Designing an antibody against a Chloroflexota sucrose-phosphatase domain

The target is the sucrose-phosphatase C-terminal domain-containing protein from a Chloroflexota bacterium: MNMSERVNREIGELHQFFEDWFLGKLPQTKEAFARFSSHMAEDFHIIPPSGAIISREELINNLWNAHNNTDAEFKIWVENIQVYVRPSFIYATYEEWQRRDGETTVRLSTAIFQEIEGAANQLQWLHVHETWMKP

The starting antibody's heavy (HC) and light (LC) variable domains, each numbered sequentially: VH: QVQLQQPGAELVMPGASVKLSCKASGYTFSSYYMHWVKQRPGEGLEWIGEIQVKKGTTNDNQKFKGKATLTVDKSSSTAYMQLSSLTSEDSAVYYCARSPMHVYYGNYIDYWGQGTSVTVSS VL: DIQMTQSPSSLSASLGGKVTITCKASQDISKKLAWYQHKPGKGPRLLIHYTSVLEPGIPSRFSGSGSGRDYSFSISNLEPVDIATYYCLQYYDGYTFGAGTKLELK

Predicted structure:
Amino acid sequence: MNMSERVNREIGELHQFFEDWFLGKLPQTKEAFARFSSHMAEDFHIIPPSGAIISREELINNLWNAHNNTDAEFKIWVENIQVYVRPSFIYATYEEWQRRDGETTVRLSTAIFQEIEGAANQLQWLHVHETWMKP
Amino acid sequence: QVQLQQPGAELVMPGASVKLSCKASGYTFSSYYMHWVKQRPGEGLEWIGEIQVKKGTTNDNQKFKGKATLTVDKSSSTAYMQLSSLTSEDSAVYYCARSPMHVYYGNYIDYWGQGTSVTVSS
Amino acid sequence: DIQMTQSPSSLSASLGGKVTITCKASQDISKKLAWYQHKPGKGPRLLIHYTSVLEPGIPSRFSGSGSGRDYSFSISNLEPVDIATYYCLQYYDGYTFGAGTKLELK
């Protein structure tokens, strides 16, 4: 499996994990949560469209507490993944689509990865930066 | 449009109990927390506690343990707070307010009711 | 329990002016700090969450900043509709309001 296929799989699978997690389709256990937590670098940060900087520790705590948190319509998926391989890291751009309680939103996201042994798809997330798009 | 409807006023006797209601509309009730907040005349805002509507679990300010009991009725989209053993110290405006479960920003309170004025005659 | 110290307790300012209100937490609250406007006879209104993120529909003359324990909130180009009491709220661990700041116009 080439690098582009592995990155496509990682991005898709992690967003499916988020959907299943919020809907309560996964058990609230450290084992199930590891699909997210073991793939985030220790110094991982995400910058949502507001420009706030959210640490790995904050994101882990908030996401854990967001398990099974909605009965509303909720779907999250990705489109238009573009992968760029560099000598010591990989980055990708993609669209993160959400349907939530009758409303659709889209974020244009940039993610930075490195290879890691023992993780699914052998990729670790280093950073994500998001901006709003129009659906 | 999000609305949290509360009765305007309640007049109650010392030593009694009262059950305050908060009717939610315009959103999926079970996807949010409901909070209760007290404001005595001339004083600031004081958090009483929260209930996660979907799970029915509560997190209460220890100051109000034994005084306030939070419940929900999902079928009517209504949150309740029962205040027991009322004294003049319980005379206040009581607000309901909701918060989302936000992955990035945390669970800030985003919408409030208009408040119920509780008067305990002494 | 996290304590919030809000200053000042009251302000008097002129139309078109600027005011700044501060809140200090008893510990690091990781920017989980919101600001509310409260007018008599109404429920409080959320202005800002996560220190600096403006709510939709709130004018850009409202702003917030800070980190760690120290947070501030400013209103520029003051208008008569800004007469209110303003509260900070920490929501990092439990929920604690500041004591409030009453804003009046000269």

All structures and binding changes here are computed predictions, not measurements.

Q: The starting design is the first reference. Its HC K54 bonds to target N68, T70 and D71, while HC Y104 rests against target I46, P48, I54 and L59 and hydrogen-bonds to R107 and E130. What follows from K to F at position 54 and Y to T at position 104?

A: Computed binding goes down sharply, with no dependable pose. Phenylalanine lacks lysine's charge and threonine lacks tyrosine's reach, so either could be responsible.

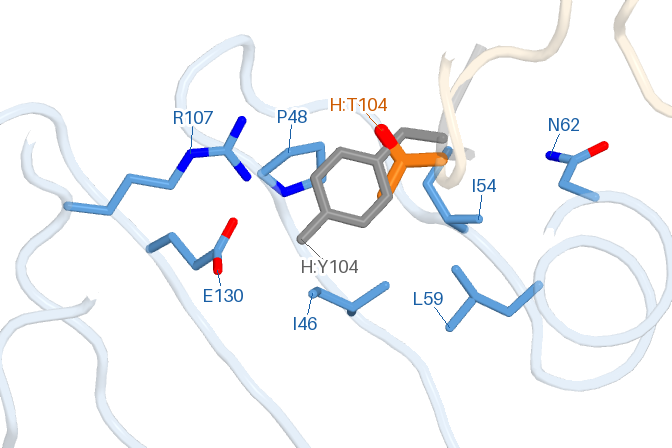
HC Y to T at position 104 near target I46, R107 and E130, with old side chains gray, new ones orange and target residues blue. Dashes in these pictures mark polar contacts in a single prediction; some don't hold up in repeat predictions, and the text doesn't count them.

Q: HC K55 hydrogen-bonds to target H67's backbone. What about K to M at position 55, with K to Y at position 54?

A: This candidate comes out far behind in the prediction, its placement uncertain. Removing both lysines probably weakens the hold on this polar target loop.

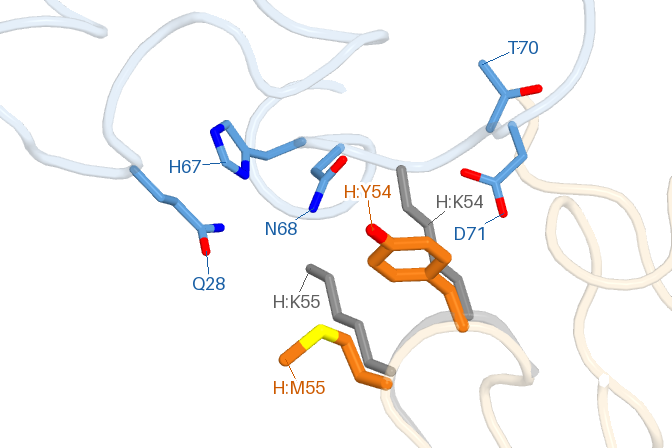
HC K to Y at position 54 and K to M at 55, overlaid on the reference pose near target H67, N68 and D71.

Q: HC S30 hydrogen-bonds to target D71. Suppose HC takes S to N at position 30, K to E at position 54 and Y to E at position 104?

A: Computed binding goes down steeply, and no reliable pose emerges. The glutamates would plausibly be repelled by target D71 and E130.

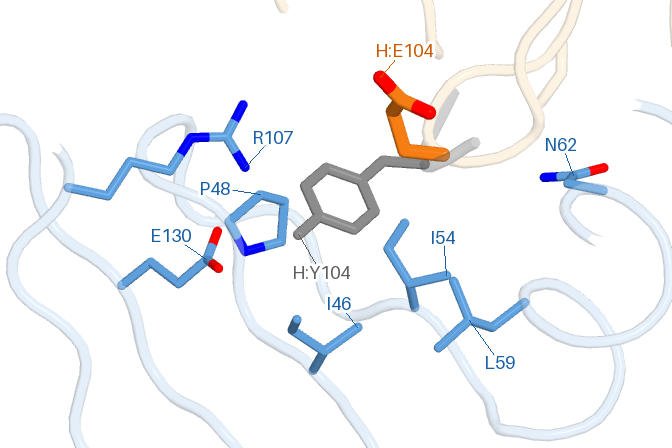
HC Y to E at position 104, overlaid on the reference pose near target R107 and E130.

Q: HC S31 hydrogen-bonds to target T70 and D71's backbone. How does S to H at position 31 fare with K to L at position 54?

A: It comes out behind in the prediction. Histidine adds bonds to target D71 and D101, but leucine merely leans on N69 and T70. Losing lysine's polar contacts may outweigh the gain.

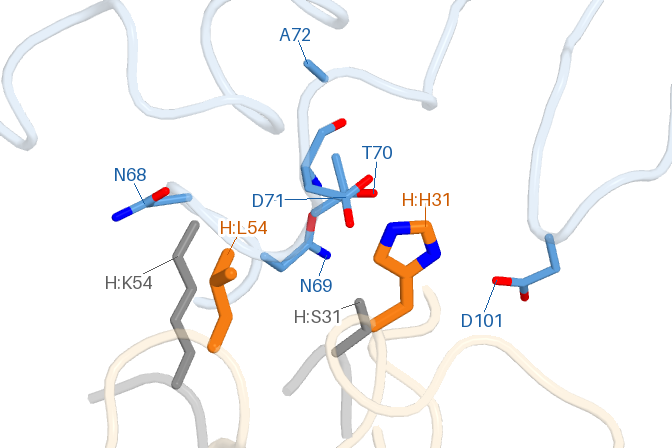
HC S to H at position 31 and K to L at 54, near target T70, D71 and D101.

Q: LC K32 hydrogen-bonds to target N62, and LC S30 grazes target E58. What about LC K to D at position 32 and S to R at position 30, plus HC S to Y at position 31?

A: Computed binding goes far down. The arginine pairs with target E57, but the aspartate faces target E58, suggesting repulsion. HC positions 30 and 31 also lose hydrogen bonds.

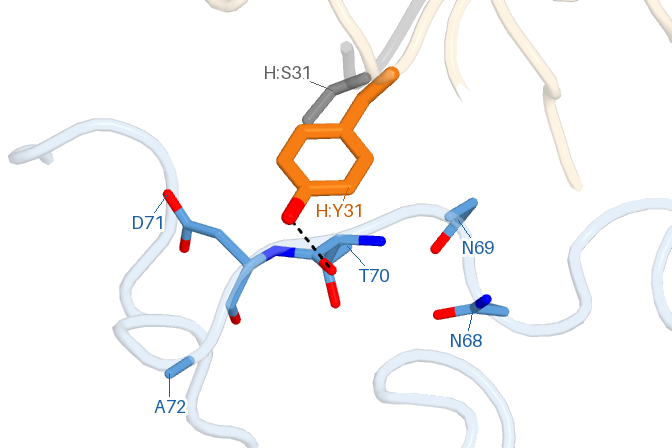
HC S to Y at position 31, near target N69, T70 and D71.

Q: HC M101 touches target N69, while HC G56 has no stable contact. What happens with HC G to V at position 56 and M to Q at position 101, plus LC K to R at position 32?

A: This candidate comes out ahead in the prediction and becomes the reference. Glutamine hydrogen-bonds to target N69, and arginine keeps N62 while adding a salt bridge to E58. Either may help; valine makes no lasting contact.

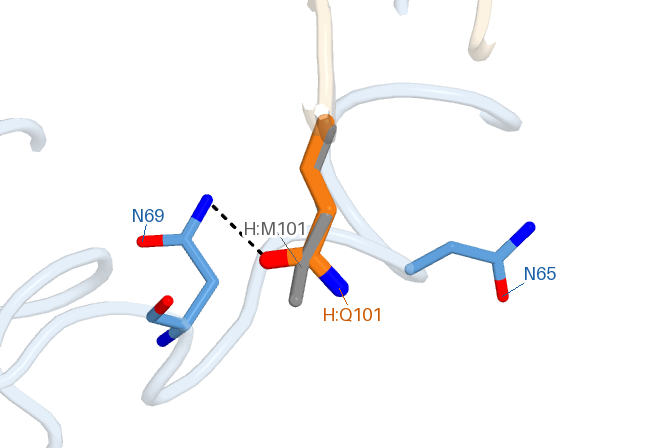
HC M to Q at position 101, near target N65 and N69.

Q: LC R32 now holds target E58 and N62, and LC Y95 has no regular contact. What about R to N at position 32 and Y to F at position 95?

A: Computed binding goes up, and both swaps join the reference. Neither new residue touches the target steadily, so their contacts do not explain the gain. Elsewhere, HC Q101 moves toward target N65, and HC Y104's backbone bonds to target N62.

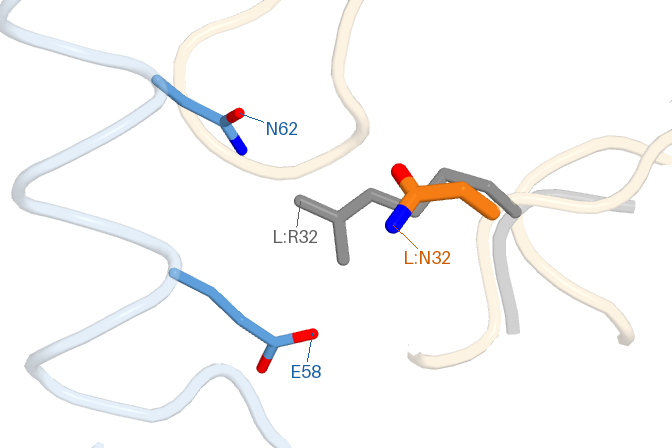
LC R to N at position 32, near target E58 and N62.

Q: HC S31 and K54 still grip the target loop around T70 and D71. How do S to N at position 31 and K to N at position 54 compare?

A: The pair comes out behind in the prediction. HC N31 trades target T70 for D101, and HC N54 only touches D71. Asparagine is probably too short and uncharged to replace lysine.

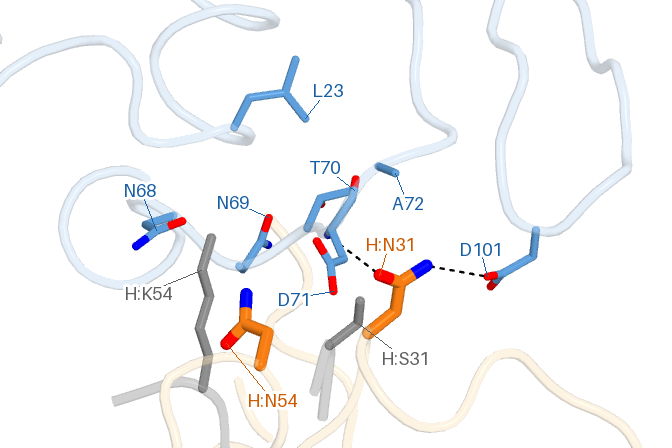
HC S to N at position 31 and K to N at 54, near target N68, T70 and D71.

Q: HC H102 and G106 only brush target N62. What comes of H to Y at position 102 and G to Q at position 106?

A: Computed binding goes down heavily. Glutamine presses on target N62, the antibody shifts, and HC T28 and S30 lose their hydrogen bonds. Extra bulk may disturb the seating.

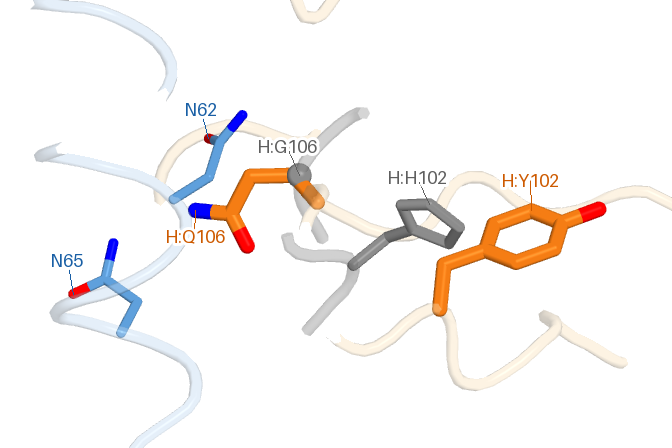
HC H to Y at position 102 and G to Q at 106, near target N62 and N65.

Q: HC V103 contacts target F22 and L63, HC Y105 contacts target P48, I54 and S50, and HC S30 bonds to target D71. What about S to T at position 30, V to R at position 103 and Y to K at position 105?

A: The prediction puts this far behind, without a trustworthy pose. Two charges likely suit this largely nonpolar surface poorly.

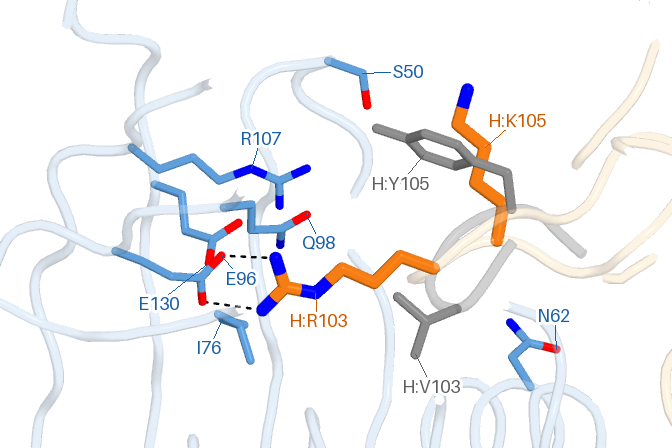
HC V to R at position 103 and Y to K at 105, with target S50, N62 and R107.

Q: LC V53 touches target S50. Consider V to I at position 53, with HC V to L at position 103, beside target F22 and L63. What changes?

A: Computed binding goes down. Isoleucine keeps S50, while leucine exchanges F22 for L59, hinting that shape matters as well as hydrophobicity.

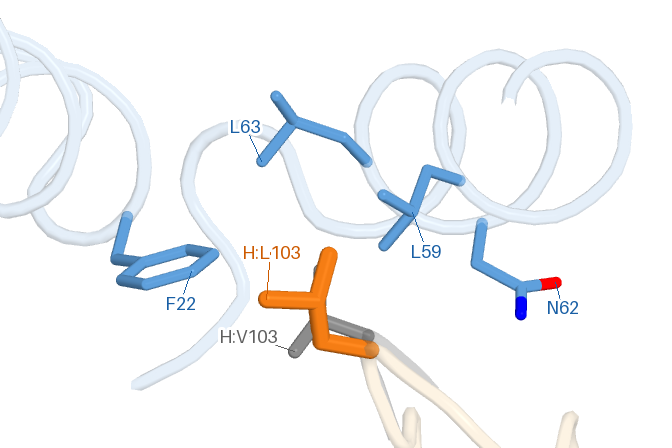
HC V to L at position 103, near target F22, L59 and L63.

Q: HC K55 meets target H67 and N68, and HC H102 skims target N62. What about K to E at position 55 and H to F at position 102?

A: This comes out far behind in the prediction, with no settled pose. Glutamate cannot donate lysine's hydrogen bond, though phenylalanine may also contribute.

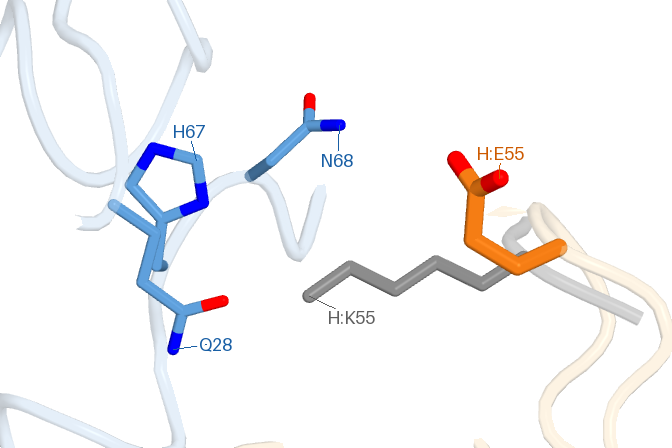
HC K to E at position 55, overlaid on the reference pose near target H67 and N68.

Q: HC T28 contacts target D71, A72 and D101, and HC Q101 touches target N65 and A66. What follows from T to D at position 28, Q to F at position 101 and H to L at position 102?

A: Down goes computed binding, by a wide margin. The antibody shifts, placing phenylalanine against target T70 and R100 and aspartate near target E103. Repulsion and lost bonds at HC positions 30 and 31 may both count.

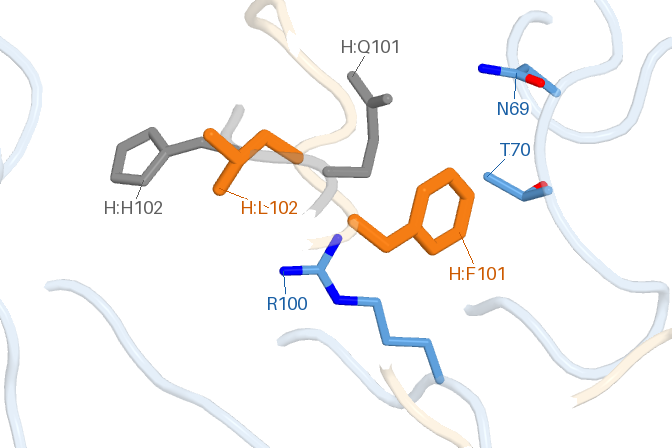
HC Q to F at position 101 and H to L at 102, with the reference overlaid on the new pose near target T70 and R100.

Q: HC S30 bonds to target D71, and HC V103 lies against target F22 and L63. How about S to T at position 30 and V to P at position 103?

A: The candidate comes out ahead in the prediction, making it the reference. Threonine preserves the D71 bond. Proline touches target F22 and A66, with a backbone hydrogen bond to L63, and LC K31 gains target I53 and E58. Proline may steady the loop, though neither swap is isolated.

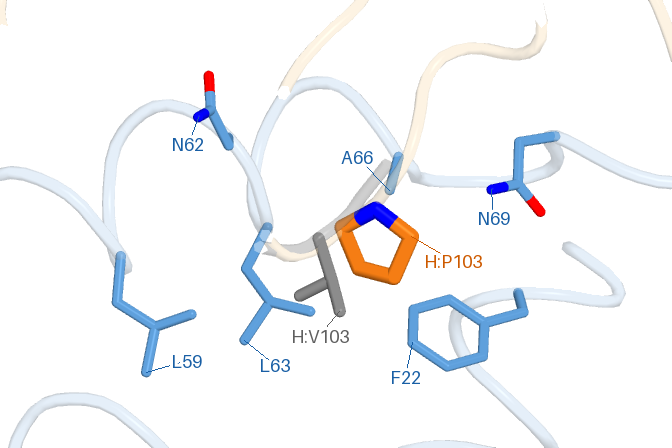
HC V to P at position 103, near target F22, L63 and A66.

Q: LC Y50 covers target A52 and I54 and bonds to E58; HC T30 holds target D71, and HC Q101 meets target N65 and N69. What about LC Y to R at position 50, with HC T to N at position 30 and Q to N at position 101?

A: Computed binding goes down markedly. Arginine forms a salt bridge with target E58, but LC K31 loses its contacts and HC N30 releases target D71. Those losses probably dominate.

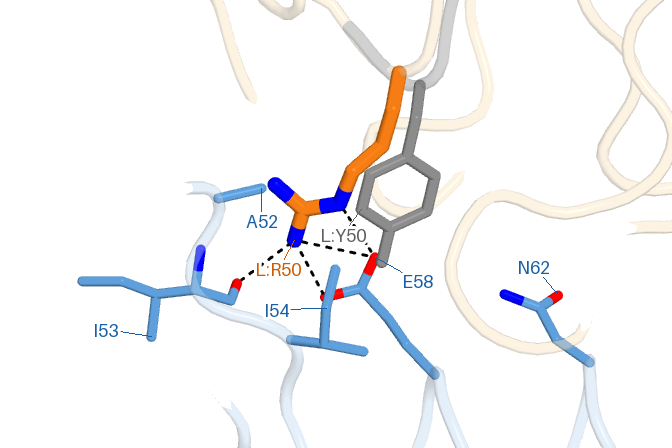
LC Y to R at position 50, near target I53, I54 and E58.

Q: LC N32 now bonds to target N62, which HC G106 grazes, and HC Q101 sits by target N65. What about LC N to Y at position 32, plus HC Q to R at position 101 and G to H at position 106?

A: It comes out far behind in the prediction, with its pose unresolved. Three larger side chains may crowd this target helix.

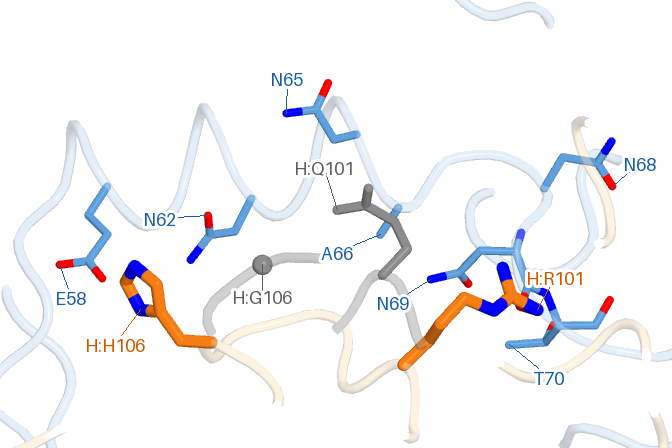
HC Q to R at position 101 and G to H at 106, near target N62 and N65.

Q: HC Y105 touches target P48 and bonds to S50. How does Y to G at position 105 fare with LC Y to R at position 50, beside target A52, I54 and E58?

A: Computed binding goes down greatly. Arginine again pairs with E58, but glycine abandons P48 and S50, and the antibody shifts. The two rings probably help seat it.

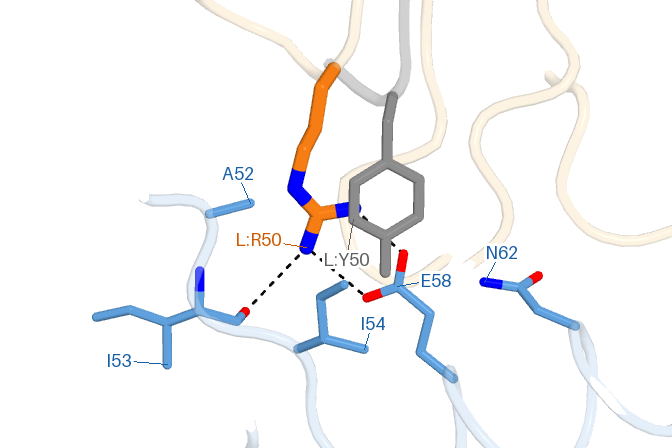
LC Y to R at position 50, near target A52, I53 and E58.

The best design comes out far ahead of the start in the prediction, with a confidently modelled interface. It carries HC T30, V56, Q101 and P103, and LC N32 and F95: VH: QVQLQQPGAELVMPGASVKLSCKASGYTFTSYYMHWVKQRPGEGLEWIGEIQVKKVTTNDNQKFKGKATLTVDKSSSTAYMQLSSLTSEDSAVYYCARSPQHPYYGNYIDYWGQGTSVTVSS VL: DIQMTQSPSSLSASLGGKVTITCKASQDISKNLAWYQHKPGKGPRLLIHYTSVLEPGIPSRFSGSGSGRDYSFSISNLEPVDIATYYCLQYYDGFTFGAGTKLELK

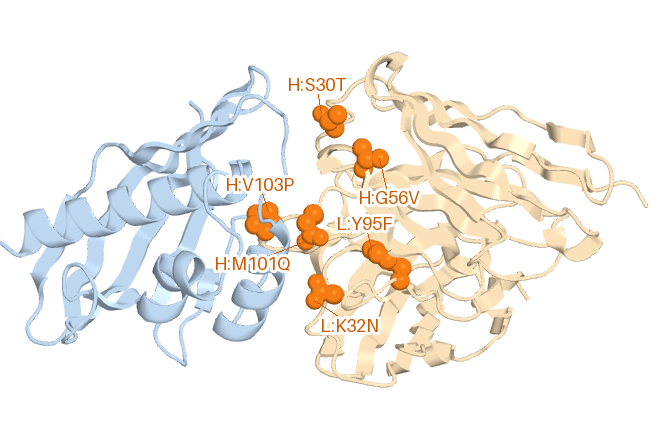
The final complex, with the target pale blue, the antibody pale orange and changed side chains as orange spheres.

What does this target want? Since the swaps come in groups, each preference is an inference. The predictions favor HC Y104 spanning target I46, P48, I54 and L59 while bonding to R107 and E130, supported by tyrosines at HC 105 and LC 50. Beside target F22, they favor a compact nonpolar residue at HC 103, such as proline.

Along the target loop from N68 to A72, they favor small hydroxyl side chains at HC 28, 30 and 31 and lysines at HC 54 and 55. Glutamine at HC 101 and asparagine at LC 32 suit target N65 and N62.

The predictions argue against acidic residues facing the target's acidic patches, charges on its nonpolar surface, and extra bulk at HC 102 or 106. A new salt bridge is no guarantee of better computed binding.